Student: The binder covers a patch of strands and adjoining loops on a head-closure protein from an unclassified Caudoviricetes virus.

The target, possibly one domain of that protein, reads: MTCNTNQNIGLEWVAGDTEHFVINRLDPDRVPIDMTGMTATMSLRRKVTDQDAAITMTGEITISEGKIDFTASSTQTRSLAAGRRVAKYVYDCQISDGINVTTLVGGTVTVSLDVTR

The starting minibinder, 70 residues long, reads: ELVIRFRDKDGNEVAAPLAEVESVTLSRLPDGKWLVVIEIGGKREAFVFDEVNVEIVPPPAARRRRRRRR

This is the structural model for those sequences.
Amino acid sequence: MTCNTNQNIGLEWVAGDTEHFVINRLDPDRVPIDMTGMTATMSLRRKVTDQDAAITMTGEITISEGKIDFTASSTQTRSLAAGRRVAKYVYDCQISDGINVTTLVGGTVTVSLDVTR
Amino acid sequence: ELVIRFRDKDGNEVAAPLAEVESVTLSRLPDGKWLVVIEIGGKREAFVFDEVNVEIVPPPAARRRRRRRR
Repeated sequence: MTCNTNQNIGLEWVAGDTEHFVINRLDPDRVPIDMTGMTATMSLRRKVTDQDAAITMTGEITISEGKIDFTASSTQTRSLAAGRRVAKYVYDCQISDGINVTTLVGGTVTVSLDVTR
Repeated sequence: ELVIRFRDKDGNEVAAPLAEVESVTLSRLPDGKWLVVIEIGGKREAFVFDEVNVEIVPPPAARRRRRRRR
């Protein structure tokens, strides 16, 4: 089955802040999808064609809630600014059971330099 | 299929399938709430919600089953 709507959520992050992006995998009855043994990753790149991600995060999975929490540390968000007032990245979030990899969501992350530093 | 659910402090929910909006932007506010900017029909509207959940549901065409209420 092909999922073709992966780049429709924009995230605005502040350099130097700890940032979270949370995803719930639920069936139509809002029952959590079992993610036991799975690994979730979120990668940001300046362009989709870049060979190396600027950062990659491993999602913290809470199985009972069907929840994945991707956290970018303050050091990571600071590095994403790259000395610019505003820096834009594309991202996707993926989940793997060791055999299959599925893209869950994608979009853009805009990182702004914070005032307090 | 991606669905974004927004919830206020009273538990009221609004849901938007991503295919129905031109853009959604999520920002975490200092107090832990969420600023949500939605663009539909060239109009941009901003909302503040207490919770935002990005939900991934099965594609409607692949497996659709109705459950009877009890």

How are mutations in the binder assessed?

Tutor: All structures here are computed, as is every verdict on whether binding gains, suffers or holds steady; nothing is measured. Each mutant is built on the incumbent, the best design so far, and compared with it.

Student: What does E13W+R67K do?

Tutor: It ranks about the same, so the starting design stays. Binder position 13, in the second strand, and position 67, in a loop near the C-terminus, make no lasting contact with the target before or after. Even a large aromatic side chain seems to have nothing to reach from 13.

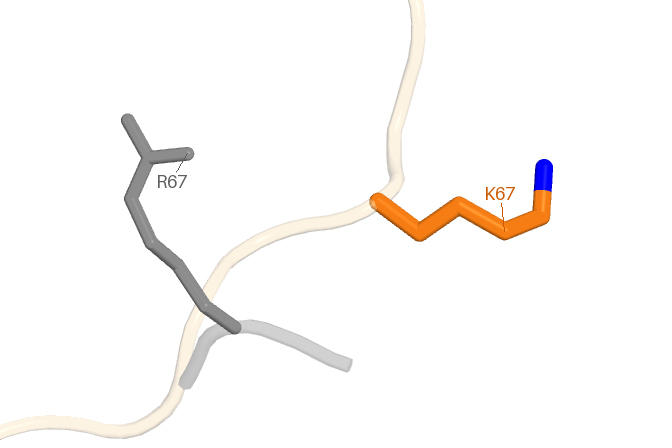
R67K has no target residue near enough to draw; in the close-ups, the old side chain is gray, the new one orange and target residues blue. Throughout, dashed lines are the polar contacts of just the one model drawn; only those that persist from model to model count as bonds in the text.

Student: And L26E+A62N?

Tutor: That mutant is predicted to bind far worse. The binder's L26, in its third strand, rests against target I9 and L11 while its backbone hydrogen-bonds to target G10 and E12. The mutant cannot be placed confidently on the target. Burying a carboxylate among nonpolar side chains is costly, so L26E is the likelier cause, though A62N, in a helix that makes no regular contact there, is not tested separately.

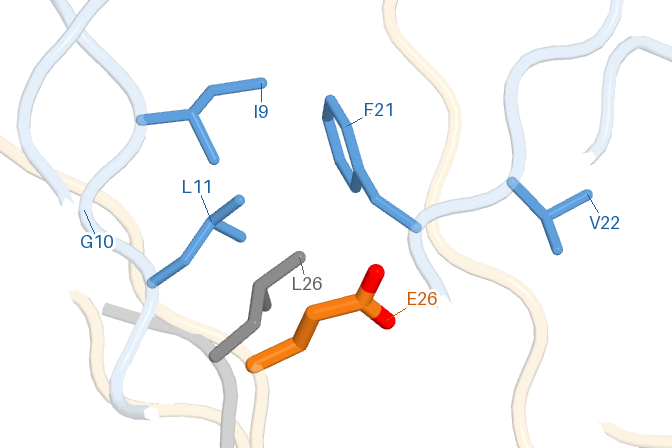
L26E is shown with target I9, G10, L11, F21 and V22.

Student: How does R28K+V54F fare?

Tutor: It ranks far worse. Binder R28 only grazes target E19 and H20, but V54, in the fifth strand, lies against target I9 and F21 and makes backbone hydrogen bonds with N24. No reliable bound arrangement emerges for the mutant. Lysine keeps the charge at 28, so I suspect the phenylalanine is too bulky, although the pair cannot prove it.

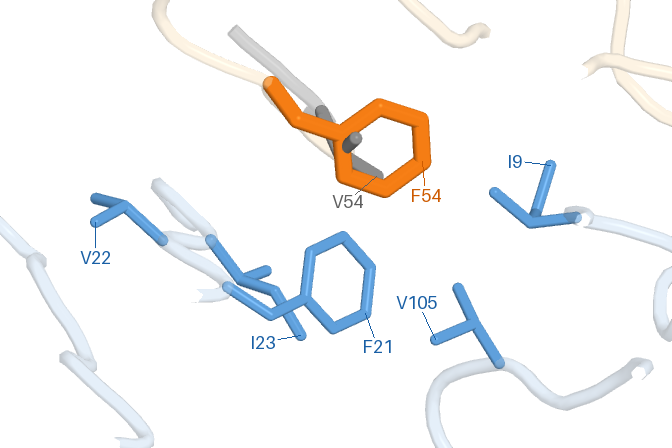
V54F is shown with target I9, F21, V22, I23 and V105.

Student: What about V54Y alone?

Tutor: This is a far poorer predicted binder. The valine's fit against target I9 and F21 gives way to an uncertain placement of the whole binder, and here a single mutation is responsible. An aromatic ring probably cannot fit at 54 while the neighboring backbone stays paired with the target.

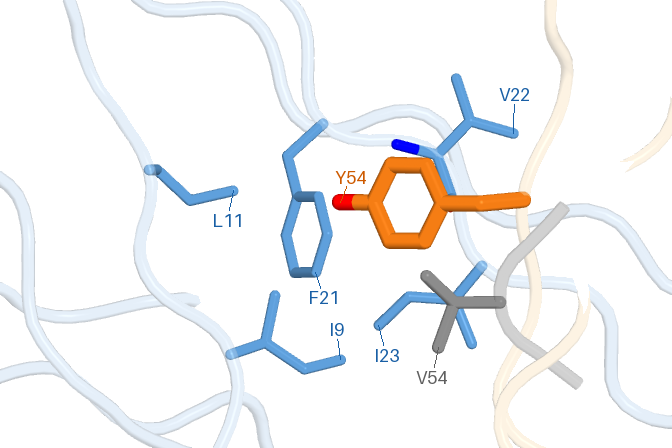
V54Y is shown with target I9, L11, F21, V22 and I23.

Student: What happens with R28S?

Tutor: The ranking is essentially unchanged, and the mutation is not kept. Where arginine brushed target E19 and H20, serine forms a hydrogen bond to E19. At the rim of an interface, such a bond competes with water, which may be why it brings no clear gain.

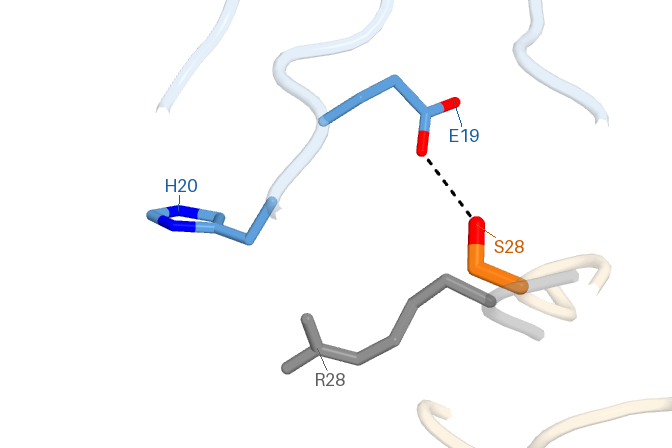
R28S is shown with target E19 and H20.

Student: And V3T?

Tutor: It is predicted to bind better and becomes the incumbent. Neither valine nor threonine at this position in the binder's first strand keeps in touch with the target, so contacts do not explain the gain. Threonine retains the branched shape that suits strands while adding a hydroxyl, and an effect on the binder's own fold is possible.

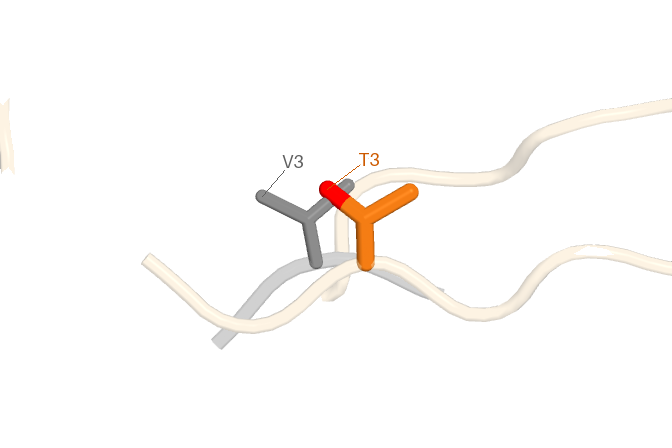
V3T is shown with no target residue close enough to draw.

Student: With V3T in place, what does L2F+T25A give?

Tutor: A far poorer predicted binder. In the incumbent, binder L2 touches target Q7 and V105, and binder T25 leans on target E12; the mutant has no dependable docked position. Phenylalanine may crowd its neighbors, while alanine offers less contact and is a weaker strand former than threonine. Either or both could be responsible.

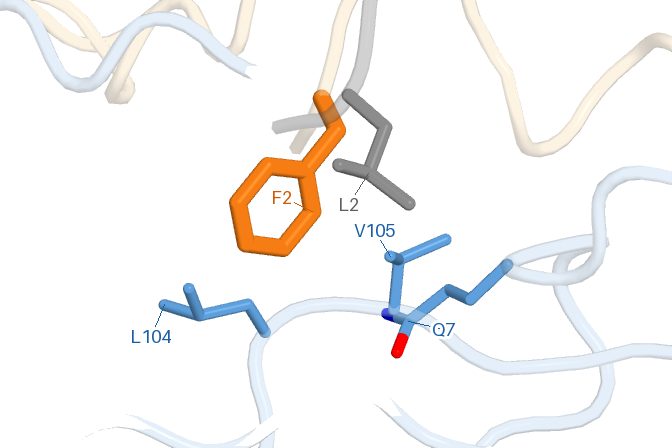
L2F is shown with target Q7, L104 and V105.

Student: How about E55K?

Tutor: It ranks far worse. Binder E55, in the fifth strand, lies along the target's L26 and forms a salt bridge with target R30. With lysine, the model no longer settles on a binding position. Reversing the charge plausibly turns attraction into repulsion, especially since the binder's R5 is already close to R30.

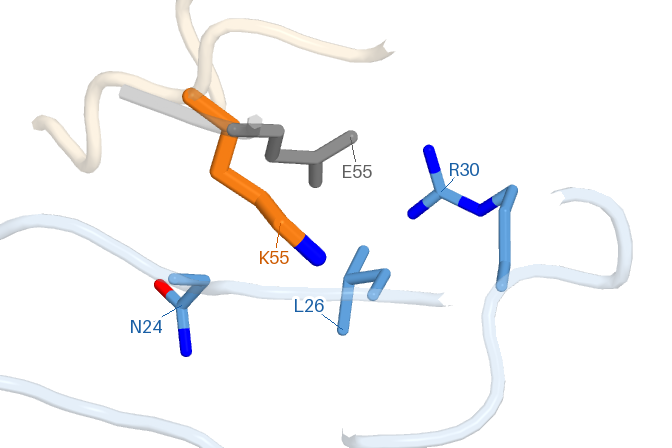
E55K is shown with target N24, L26 and R30.

Student: What does N53D do?

Tutor: The mutant is predicted to bind far worse. Asparagine and aspartate at this fifth-strand position both just skim target V22 and N24, and elsewhere binder L18 loses contact with target Q7. Those small differences do not account for so large a drop. A new negative charge beside the paired strands may be unfavorable, but that is conjecture.

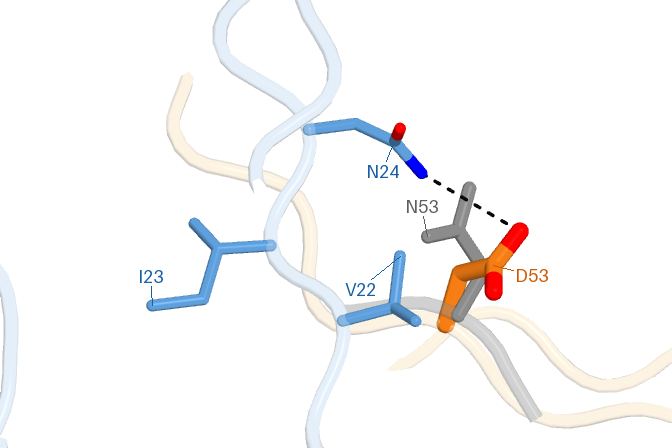
N53D is shown with target V22, I23 and N24.

Student: And I4F+E22A?

Tutor: That pair ranks far below the incumbent. Binder I4, in the first strand, sits against target I9, whereas binder E22 has only a glancing contact with target N6. The mutant's location on the target is uncertain. Several binder side chains gather around I9, so a ring at 4 may overfill the space, though a contribution from E22A cannot be excluded.

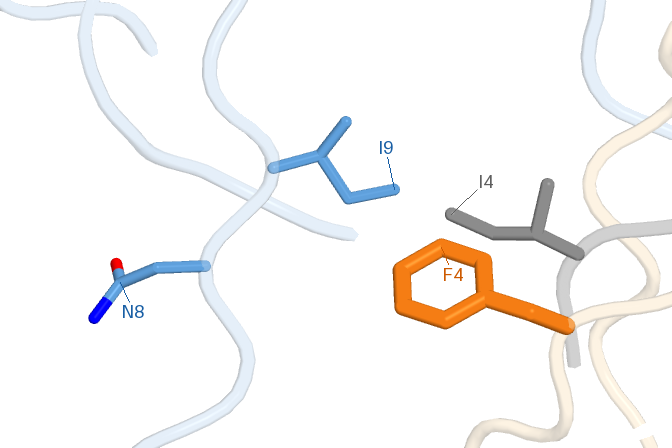
I4F is shown with target N8 and I9.

Student: What is the result of I56V?

Tutor: Predicted binding stays about level, and the incumbent remains. Like isoleucine, valine at this fifth-strand position meets target I23 and L104 and keeps the backbone hydrogen bonds to target N24 and L26. Binder V57 also picks up a contact with target D27. A branched hydrophobic residue one carbon smaller appears sufficient.

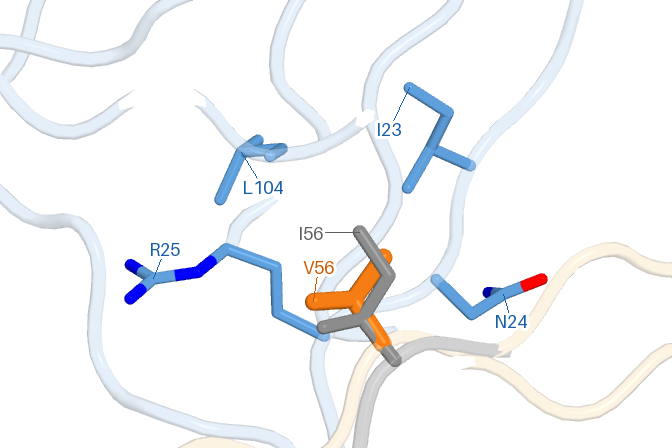
I56V is shown with target I23, N24, R25 and L104.

Student: And E55Y?

Tutor: It is a far poorer predicted binder. Tyrosine cannot replace the glutamate's salt bridge to target R30, and although a ring might in principle lie against target L26, no trustworthy complex results. Since both lysine and neutral tyrosine fare badly, losing the negative charge is a simpler explanation than repulsion alone.

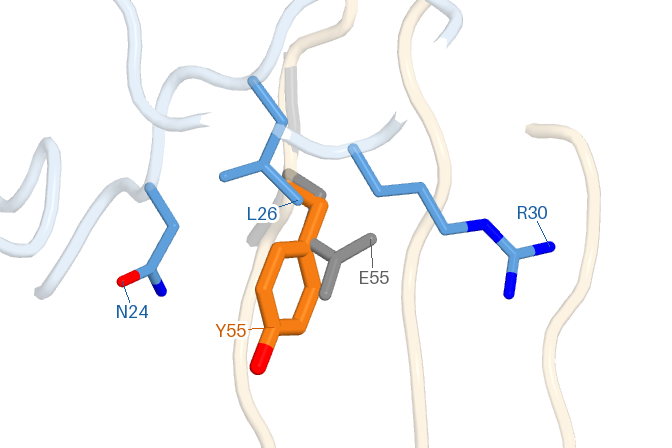
E55Y is shown with target N24, L26 and R30.

Student: How does L2I fare?

Tutor: It ranks better and joins V3T in the incumbent. Isoleucine touches the same target residues as leucine, Q7 and V105. Elsewhere, binder I56 gains contact with target V105, and binder V57 with target D27. Isoleucine branches close to the backbone and favors strands, so it may seat this side of the binder more snugly without added bulk.

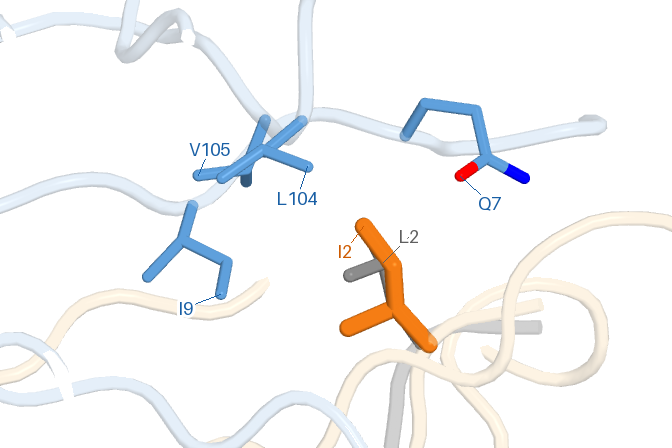
L2I is shown with target Q7, I9, L104 and V105.

Student: What about V54I+V57F?

Tutor: The mutant is predicted to bind better, and both mutations are carried forward. In the previous incumbent, binder V54 contacts target I9 and I23; isoleucine adds F21 and preserves the backbone bonds to N24. At 57, valine touches target D27 and P28, while phenylalanine lies against target L26 and D27. Binder R5 also loses its direct contact with target R30.

Isoleucine may fill a space too tight for a ring, and phenylalanine may cover more of the target's leucine. Neither is tested alone, so the credit belongs to the pair.

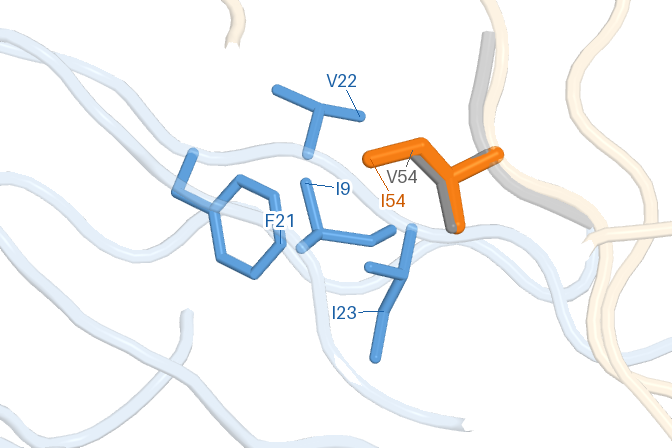
V54I is shown with target I9, F21, V22 and I23.

Student: What does I56V do in this background?

Tutor: Again it makes no real difference to the ranking, so I56 stays. Valine keeps the contact with target I23 and the backbone bonds to target N24 and L26, but no longer reaches L104 or V105. Those outer contacts seem to add little from this position.

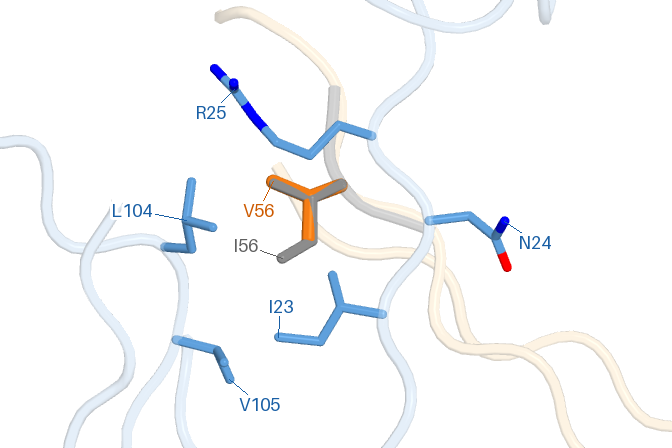
I56V is shown with target I23, N24, R25, L104 and V105.

Student: And F57R+R67E?

Tutor: It is predicted to bind worse and is not adopted. Arginine at binder position 57 still touches target L26 and D27, and position 67 remains out of steady contact. A charged side chain may suit the leucine less well than a ring does, even with an aspartate nearby. The contacts do not settle this, and the charge reversal at 67 may contribute.

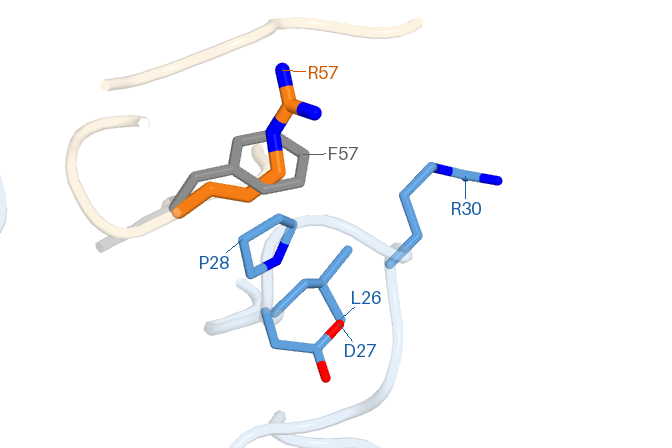
F57R is shown with target L26, D27, P28 and R30.

Student: Which design comes out best overall?

Tutor: The one carrying L2I+V3T+V54I+V57F. It ranks far better than the start, and its interface is predicted with confidence.

Its sequence is: EITIRFRDKDGNEVAAPLAEVESVTLSRLPDGKWLVVIEIGGKREAFVFDEVNIEIFPPPAARRRRRRRR

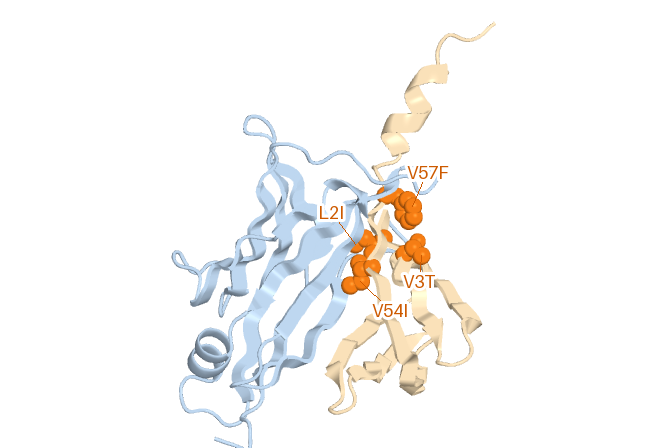
The final complex shows the target in pale blue, the binder in pale orange and the side chains that differ from the start as orange spheres.

Student: So what does this target want from a binder?

Tutor: The predictions favor backbone pairing along two target strands: binder V24 and L26 with target G10 and E12, and binder I54 and I56 with target N24 and L26. Between them, target I9, L11, F21, I23 and V105 offer a nonpolar surface suited to aliphatic side chains. The best design supplies isoleucine at binder positions 2, 4 and 54 and leucine at 18 and 26, while 56 accepts isoleucine or valine.

Toward the edge, the predictions favor glutamate at binder position 55, facing target R30, and accommodate phenylalanine at 57 beside target L26. Threonine is preferred to valine at 3, for reasons the contacts leave open.

They argue against tyrosine at 54, lysine or tyrosine at 55, and aspartate at 53. With less certainty, because each comes paired with another mutation, they also disfavor phenylalanine at 2, 4 or 54, glutamate at 26 and arginine at 57.